# A nanobody against a helical face of an RNA binding protein

A glutamate stands out at one edge of this site on an RNA binding protein, putting a negative charge beside a largely hydrophobic surface of helices and loops. All structures and outcomes here are computed predictions, not measurements.

Target: MKLELIQALGHAAEGQTVGWIGNRWKEIGDDFLFAHKVCGDIPGIAICKANGREEISFHNGGRLVFLTPHRSRGFSLDRAYIPVRASEELLSSILPALDTTGGPVIAY

Starting nanobody: EVQLVESGGGLVQAGGSLRLSCAASGSISNVAFMGWYRQAPGKQRVVVASIDNDGEAYYSNSVKGRFTISRDNAKNTVYLQMNSLKPEDTAVYYCWLLDLTTGEYWGQGTQVTVSS

Co-folded model of the target and the binder:
Amino acid sequence: MKLELIQALGHAAEGQTVGWIGNRWKEIGDDFLFAHKVCGDIPGIAICKANGREEISFHNGGRLVFLTPHRSRGFSLDRAYIPVRASEELLSSILPALDTTGGPVIAY
Amino acid sequence: EVQLVESGGGLVQAGGSLRLSCAASGSISNVAFMGWYRQAPGKQRVVVASIDNDGEAYYSNSVKGRFTISRDNAKNTVYLQMNSLKPEDTAVYYCWLLDLTTGEYWGQGTQVTVSS
Repeated sequence: MKLELIQALGHAAEGQTVGWIGNRWKEIGDDFLFAHKVCGDIPGIAICKANGREEISFHNGGRLVFLTPHRSRGFSLDRAYIPVRASEELLSSILPALDTTGGPVIAY
Repeated sequence: EVQLVESGGGLVQAGGSLRLSCAASGSISNVAFMGWYRQAPGKQRVVVASIDNDGEAYYSNSVKGRFTISRDNAKNTVYLQMNSLKPEDTAVYYCWLLDLTTGEYWGQGTQVTVSS
């Protein structure tokens, strides 16, 4: 269990666009299922389960988006959570998503 | 509006124990988690423990096995039992609550100081 996922949900609920990023989907698929379980019955929260577009959307515009290097293009993130063993591919694909916000990167 | 009030902090010798309490009051609708963060001098505030509405507890690696989070639903109160305290546990401890519809709430913090 990744305790930082609970923190990420909090930031998204506050209105931030938060990236939860793995080197591969296998690393974060269970994390998405956990977030889905926590949020799935709450009015005003939308869950996208589409392959490659997994996301929790809050009514205030906040989002928790689940990403891998090949799926991170086009996002502007307020903060990003990356694995402690983030690959160079992950870092090069994700860091541009934080350029306009200057937001923090948190290792999980 | 939700208000969180912490208590139970203080000065304790290494190896000792403390119990923190946090009472939540106000309009609470979709609380997903309650928990504790801490902030040591010169460091960022970090999560220590969390408990969900089903009673499942989650701990940081630094406190696992020494700290126990629990809740009393009748009192809207969360507790942190801190055993085998170390000087490295010295920090301001903040109660935290996530309501999925209204966001995060924070207490004012309570100082825990562990002397050697």

Numbering is sequential along each chain, not by an antibody scheme. Each candidate carries replacements in the binder and is compared with the parent, the best design so far.

## CDR3 and the helix bearing target Glu14

The first candidate combines p.Asn30Gln in CDR1 with p.Trp96Val and p.Glu104Tyr in CDR3. Asn30 rests on target Ile42 and Trp96 on target Ile6, while Glu104 lies against target Gly10 and Glu14, making a backbone hydrogen bond to the latter despite their like charges. The set is predicted to weaken binding greatly. No reliable pose emerges; shrinking the tryptophan may uncover Ile6.

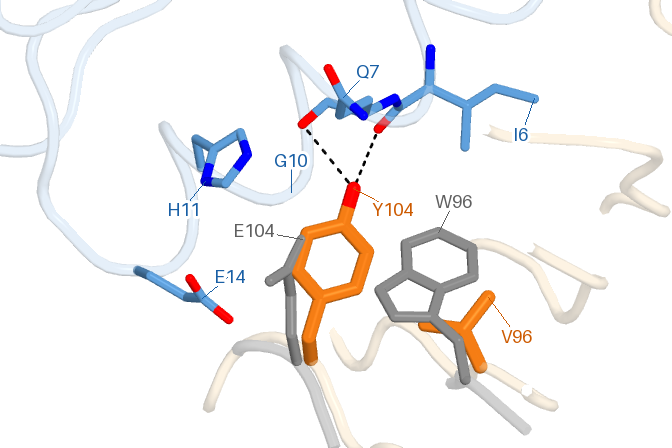
p.Glu104Tyr and p.Trp96Val near target Ile6, Gly10 and Glu14, with old side chains gray, new ones orange and target residues blue. Only one of the repeated predictions is pictured each time, with dashes for its possible hydrogen bonds; only those that persist from model to model count as bonds in the text.

Next, p.Leu98Lys replaces a CDR3 leucine lying on target Leu9 and Gly10, and p.Glu104Ser shortens the acid facing target Glu14. The pair disfavors predicted binding. Placement is uncertain, but burying a lysine's charge could cost more than removing the repulsion gains.

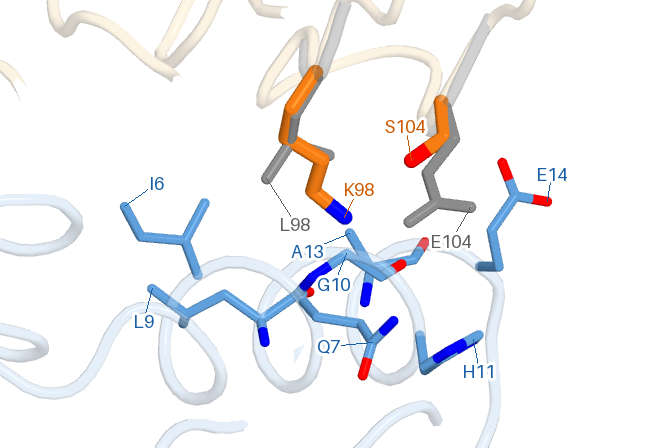
p.Leu98Lys and p.Glu104Ser near target Leu9, Gly10 and Glu14, laid onto the parent's pose.

Through p.Tyr59Phe in CDR2 and p.Gly103Val in CDR3, the binder changes where it only grazes target Leu3 and target Ala13 and Glu14, respectively. Its predicted affinity falls steeply, with no dependable pose. Such light contacts explain little, though a branched valine may strain the loop.

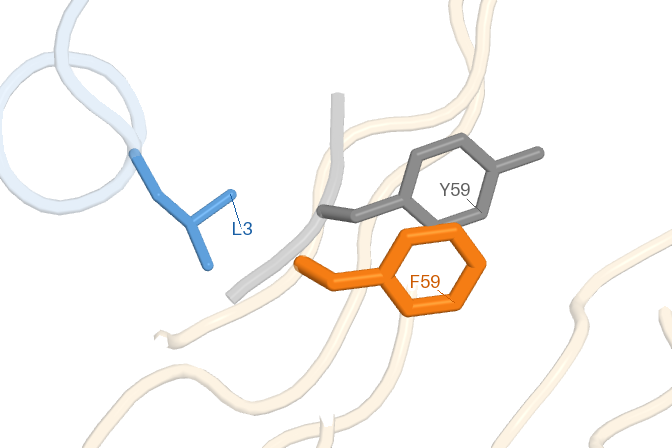
p.Tyr59Phe beside target Leu3.

Another candidate pairs p.Glu104Tyr, facing target Glu14, with p.Phe33His in CDR1, whose phenylalanine sits among target Ile6, Phe34 and Val38. Modelled binding is much weaker. The complex is unresolved, and a polar imidazole plausibly suits that greasy patch poorly.

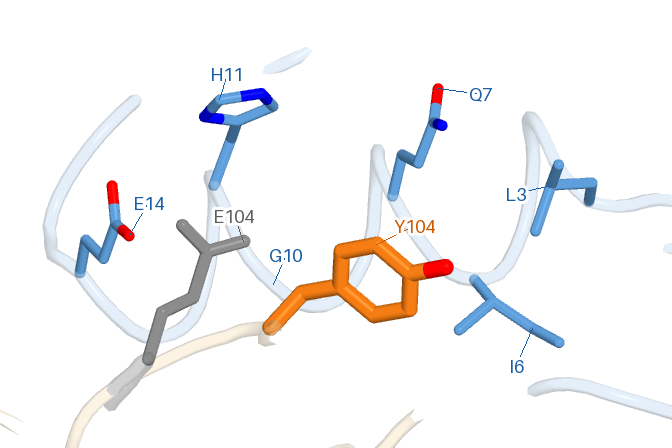
p.Glu104Tyr near target Gly10, His11 and Glu14.

Within CDR3, p.Thr101Val alters a residue brushing target Ile42 and Pro43, and p.Glu104Gln neutralizes the acid beside target Glu14. Together they favor predicted binding and enter the parent. Gln104 keeps the packing and backbone bond and adds another hydrogen bond to Glu14; Val101 only skims Ile42, and binder Asn30 loosens from it. Trading repulsion for a hydrogen bond is the likeliest benefit, although neither replacement is tested alone.

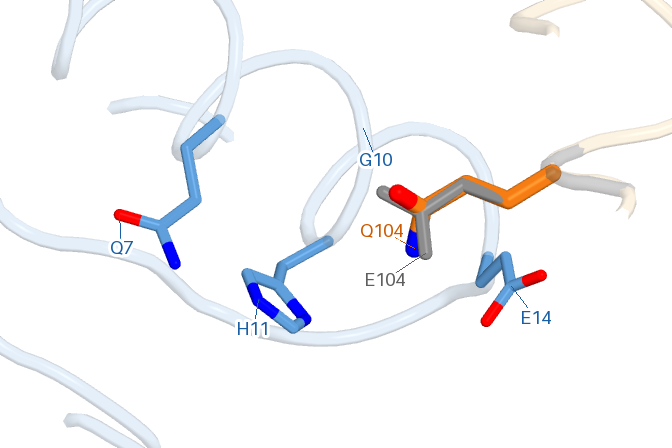
p.Glu104Gln near target Gly10, His11 and Glu14.

The binder then takes p.Thr102Ser, at a CDR3 position without steady target contact, and p.Gln104Tyr, at the amide bonded to target Glu14. Computed affinity drops sharply, leaving no credible pose. Tyr104 is common to three such results, suggesting that its ring fits badly here.

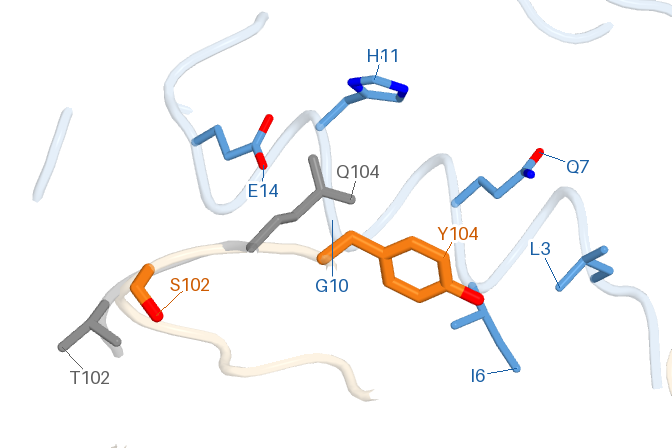
p.Gln104Tyr and p.Thr102Ser, with target Gly10, His11 and Glu14.

## The patch around target Ile6 and its margins

One candidate brings together p.Phe33Ile, over target Ile6, Phe34 and Val38, and two CDR2 replacements: p.Ser50Gly, against target Ile6, and p.Tyr59Gly, barely reaching target Leu3. These are predicted to weaken binding. Ile33 misses Phe34 and Gly50 loses steady contact. Binder Asp52 gains a salt bridge to target Lys37, and CDR3 reaches target Phe58 and His59, apparently without repaying the thinner central packing.

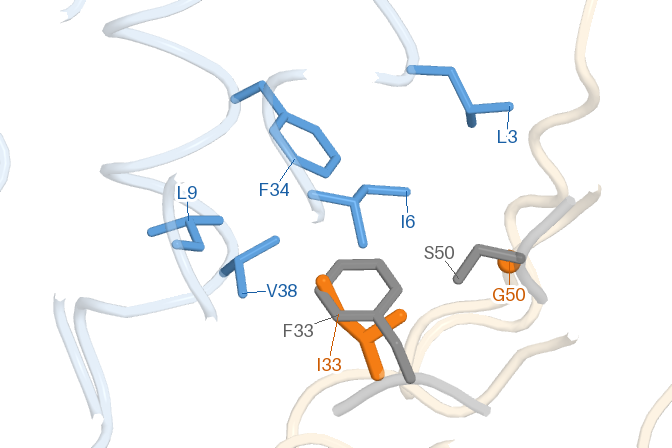
p.Phe33Ile and p.Ser50Gly near target Ile6, Phe34 and Val38.

In CDR3, p.Gly103Lys and p.Gln104Asp put charges where the parent respectively grazes and hydrogen-bonds to target Glu14. They strongly disfavor modelled binding. No trustworthy pose is available, but aspartate presumably restores the repulsion, and lysine may crowd the loop.

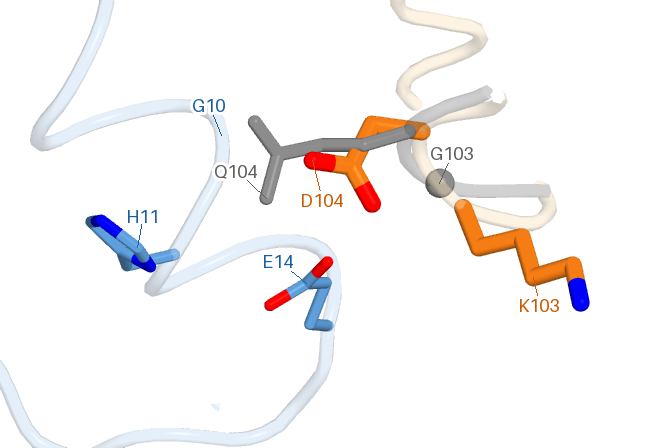
p.Gln104Asp and p.Gly103Lys near target Gly10, His11 and Glu14.

With p.Ser50Gly by target Ile6 and p.Tyr59Arg near target Leu3 comes p.Leu100Asn, replacing a CDR3 leucine nestled against target Val38, Cys39 and Ile42. Expected affinity falls a long way, and the binder finds no clear placement. An amide is probably a poor substitute in that hydrophobic hollow.

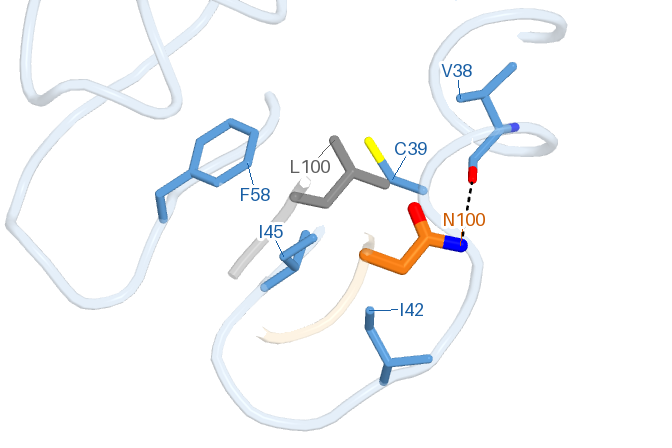
p.Leu100Asn near target Val38, Cys39 and Ile42.

The replacement p.Tyr58Lys removes a CDR2 ring from target Met1, Ile6 and Phe34, while p.Leu98Ile and p.Leu100Ile reshape the leucines on target Leu9 and Gly10 and on target Val38, Cys39 and Ile42. Predicted binding weakens markedly. With the pose uncertain, either the lost ring or isoleucine's branching near the backbone could be responsible.

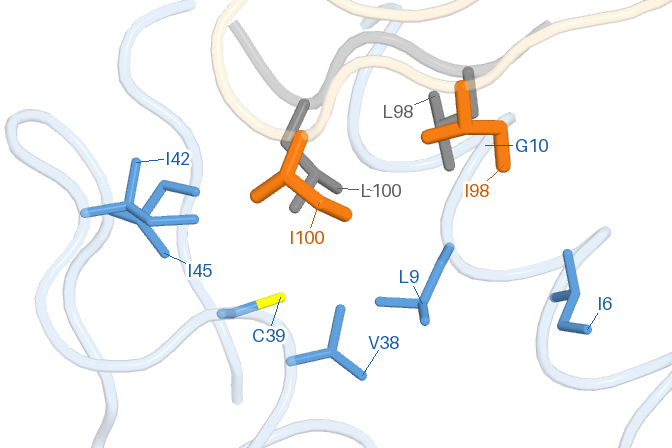
p.Leu100Ile and p.Leu98Ile near target Leu9, Gly10, Val38 and Ile42.

## CDR1 and the loop around target Ile42

The CDR1 replacements p.Asn30Tyr and p.Ala32Lys, joined by p.Tyr59Ile, alter residues that barely meet target Ile42, Val38 and Leu3, respectively. The combination favors computed binding and becomes the parent. Tyr30 covers Ile42 and target Pro43, and Lys32 lies along Val38 and Ile42 to form a salt bridge with target Asp41. Ile59 remains peripheral, so the longer CDR1 side chains probably help by reaching unused surface.

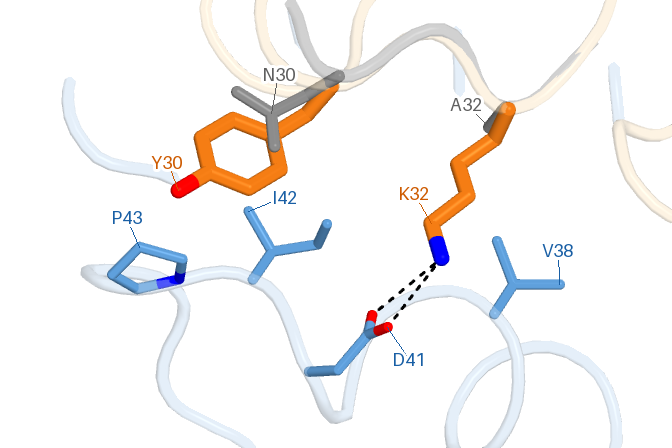
p.Ala32Lys and p.Asn30Tyr near target Val38, Asp41, Ile42 and Pro43.

The binder is next modified through p.Tyr30Val, over target Ile42 and Pro43, p.Phe33Tyr, on the target Ile6 patch, and p.Ser50Gly, now just brushing target Leu3 and Ile6. Its predicted affinity falls heavily. No convincing pose forms; valine has less reach, and the hydroxyl of Tyr33 may be buried without a partner.

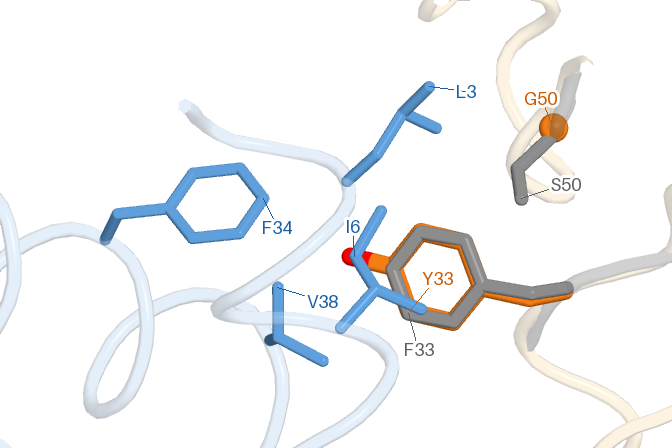
p.Phe33Tyr and p.Ser50Gly near target Ile6, Phe34 and Val38.

Here p.Tyr30Asn removes the ring from target Ile42 and Pro43, p.Val101Gly trims a residue skimming target Ile42 and His59, and p.Gln104Arg replaces the amide against target Gly10 and Glu14. Modelled binding weakens. Arg104 makes a salt bridge with Glu14 and a hydrogen bond to target His11, but Asn30 and Gly101 hardly engage the target. Lost packing may outweigh the charge pair, leaving arginine's own merit open.

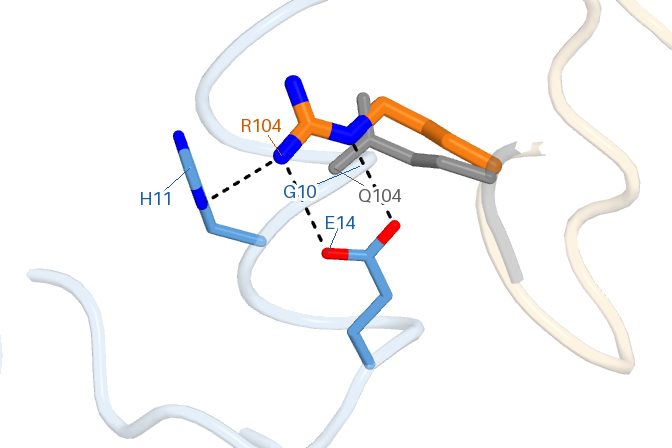
p.Gln104Arg near target Gly10, His11 and Glu14.

Within CDR1, p.Tyr30Gly and p.Lys32Leu replace the side chains covering target Val38, Ile42 and Pro43 and pairing with target Asp41. They strongly disfavor predicted binding. Neither new residue holds a contact, and binder Leu100 leaves Val38, suggesting that CDR1 also steadies its neighbors.

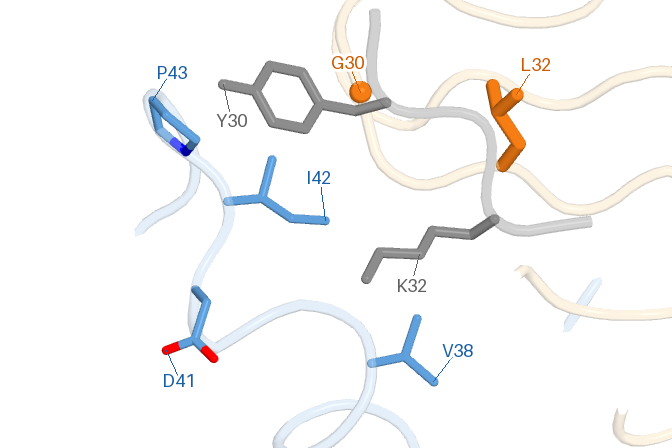
p.Lys32Leu and p.Tyr30Gly near target Val38, Asp41, Ile42 and Pro43.

## CDR3 between target Ile6 and Ile42

Through p.Trp96Met and p.Gln104Ser, the binder exchanges residues packed on target Ile6 and on target Gly10 and Glu14. Expected affinity falls. Met96 scarcely reaches Ile6, binder Tyr58 also slips off it, and Ser104 retains only the backbone bond. Both replacements seem too small to cover the helix.

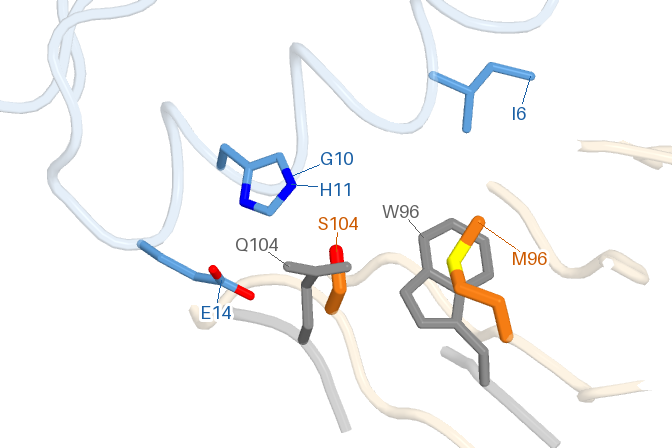
p.Gln104Ser and p.Trp96Met near target Ile6, Gly10 and Glu14.

The pair p.Val101Leu and p.Gly103Ser enlarges residues lightly touching target Ile42 and His59, and target Glu14, respectively. It is predicted to strengthen binding and is carried forward. Leu101 settles on Ile42 and Ser103 on Glu14. Binder Gln104 hydrogen-bonds to Glu14 and target His11, and framework Tyr37 meets target Gln7. The closer fit apparently outweighs losses in CDR1, where Tyr30 leaves target Pro43 and Lys32 gives up Ile42 and its salt bridge.

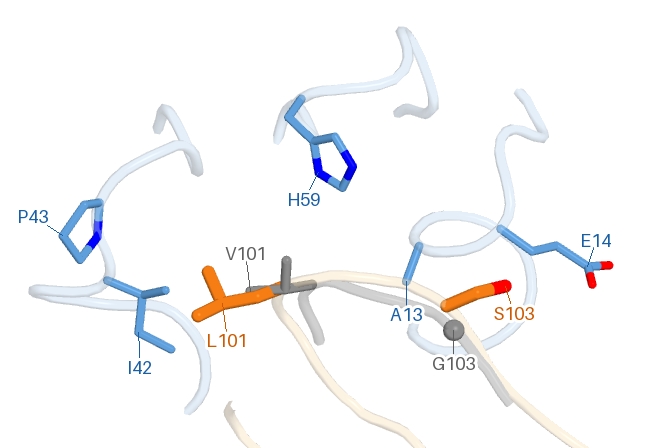
p.Val101Leu and p.Gly103Ser near target Glu14, Ile42 and His59.

## CDR2 and CDR1 across the helical face

In CDR2, p.Ser50Asp adds charge against target Ile6, and p.Tyr58Phe removes the hydroxyl from a ring spanning target Lys2, Leu3, Ile6 and Phe34. The pair heavily disfavors modelled binding. Asp50 makes only glancing contact, Phe58 holds just target Met1 and Leu3, and binder Ser103 loosens from target Glu14. A carboxylate beside hydrophobic residues may displace the binder.

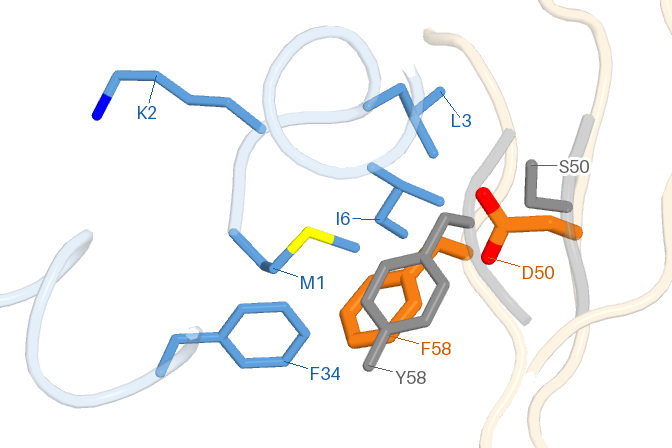
p.Tyr58Phe and p.Ser50Asp near target Met1, Leu3, Ile6 and Phe34.

Through p.Tyr30Arg and p.Phe33Leu, the binder loses rings resting on target Ile42 and on target Ile6 and Val38. Predicted affinity falls sharply. Leu33 keeps both contacts and adds target Phe34, but Arg30 merely grazes target Pro43, and binder Ser50 and Tyr58 lose some packing. Flat aromatic surfaces may seat the binder better.

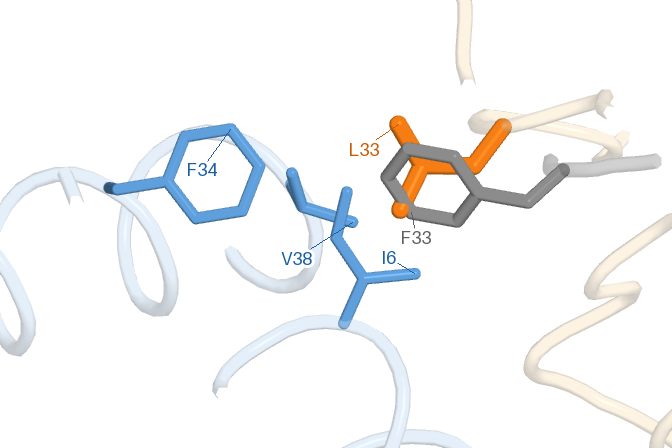
p.Phe33Leu near target Ile6, Phe34 and Val38.

The replacements p.Lys32Ile and p.Thr102Ile act on a residue packed against target Val38 and one brushing target Ala13 and Asn60. Computed binding is far weaker. No firm pose emerges, and the parent's contacts do not explain a loss this large.

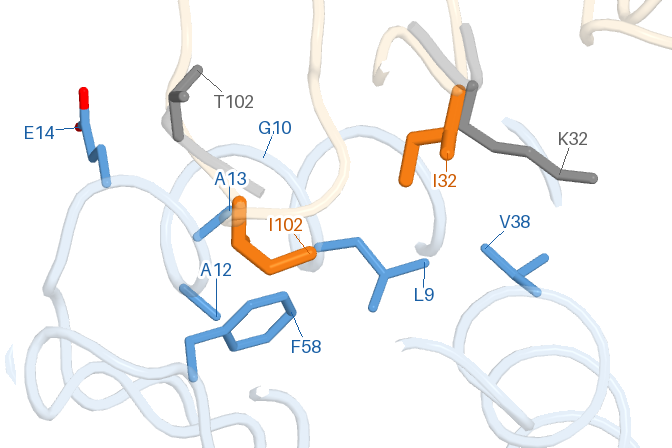
p.Thr102Ile and p.Lys32Ile near target Ala13 and Val38, laid onto the parent's pose.

## What the target wants

The best design carries p.Asn30Tyr, p.Ala32Lys, p.Tyr59Ile, p.Val101Leu (by way of p.Thr101Val), p.Gly103Ser and p.Glu104Gln. It is predicted to bind far better than the start, with a confidently modelled interface.

Final nanobody: EVQLVESGGGLVQAGGSLRLSCAASGSISYVKFMGWYRQAPGKQRVVVASIDNDGEAYISNSVKGRFTISRDNAKNTVYLQMNSLKPEDTAVYYCWLLDLLTSQYWGQGTQVTVSS

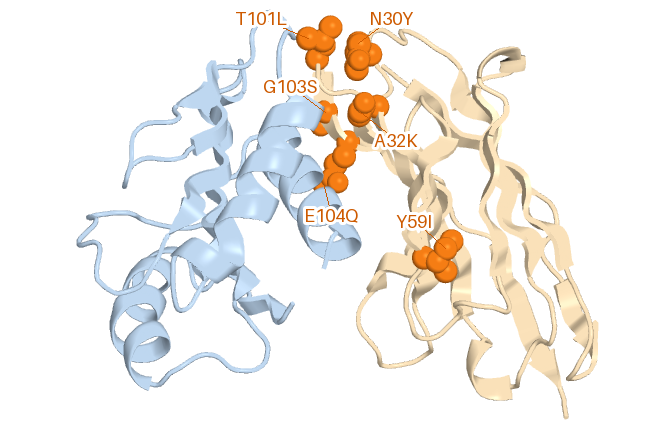
The final complex, with the target pale blue, the binder pale orange and side chains that differ from the start as orange spheres.

The predictions favor an aromatic core of binder Phe33, Tyr58 and Trp96 around target Ile6, with a small, neutral Ser50 alongside. They favor binder Leu98 on target Leu9 and Gly10, and Leu100 on target Val38 and Ile42. At the rim, they prefer reach: binder Tyr30 and Leu101 on Ile42, and Lys32 along Val38, even without a lasting salt bridge. Facing target His11 and Glu14, they favor the neutral amide of binder Gln104, with Ser103 beside it.

The predictions argue against an acid or tyrosine at binder position 104, added charge or polarity on the hydrophobic patches, and trimming the aromatic residues. Because every candidate combines replacements, these preferences are inferences about each position rather than isolated effects.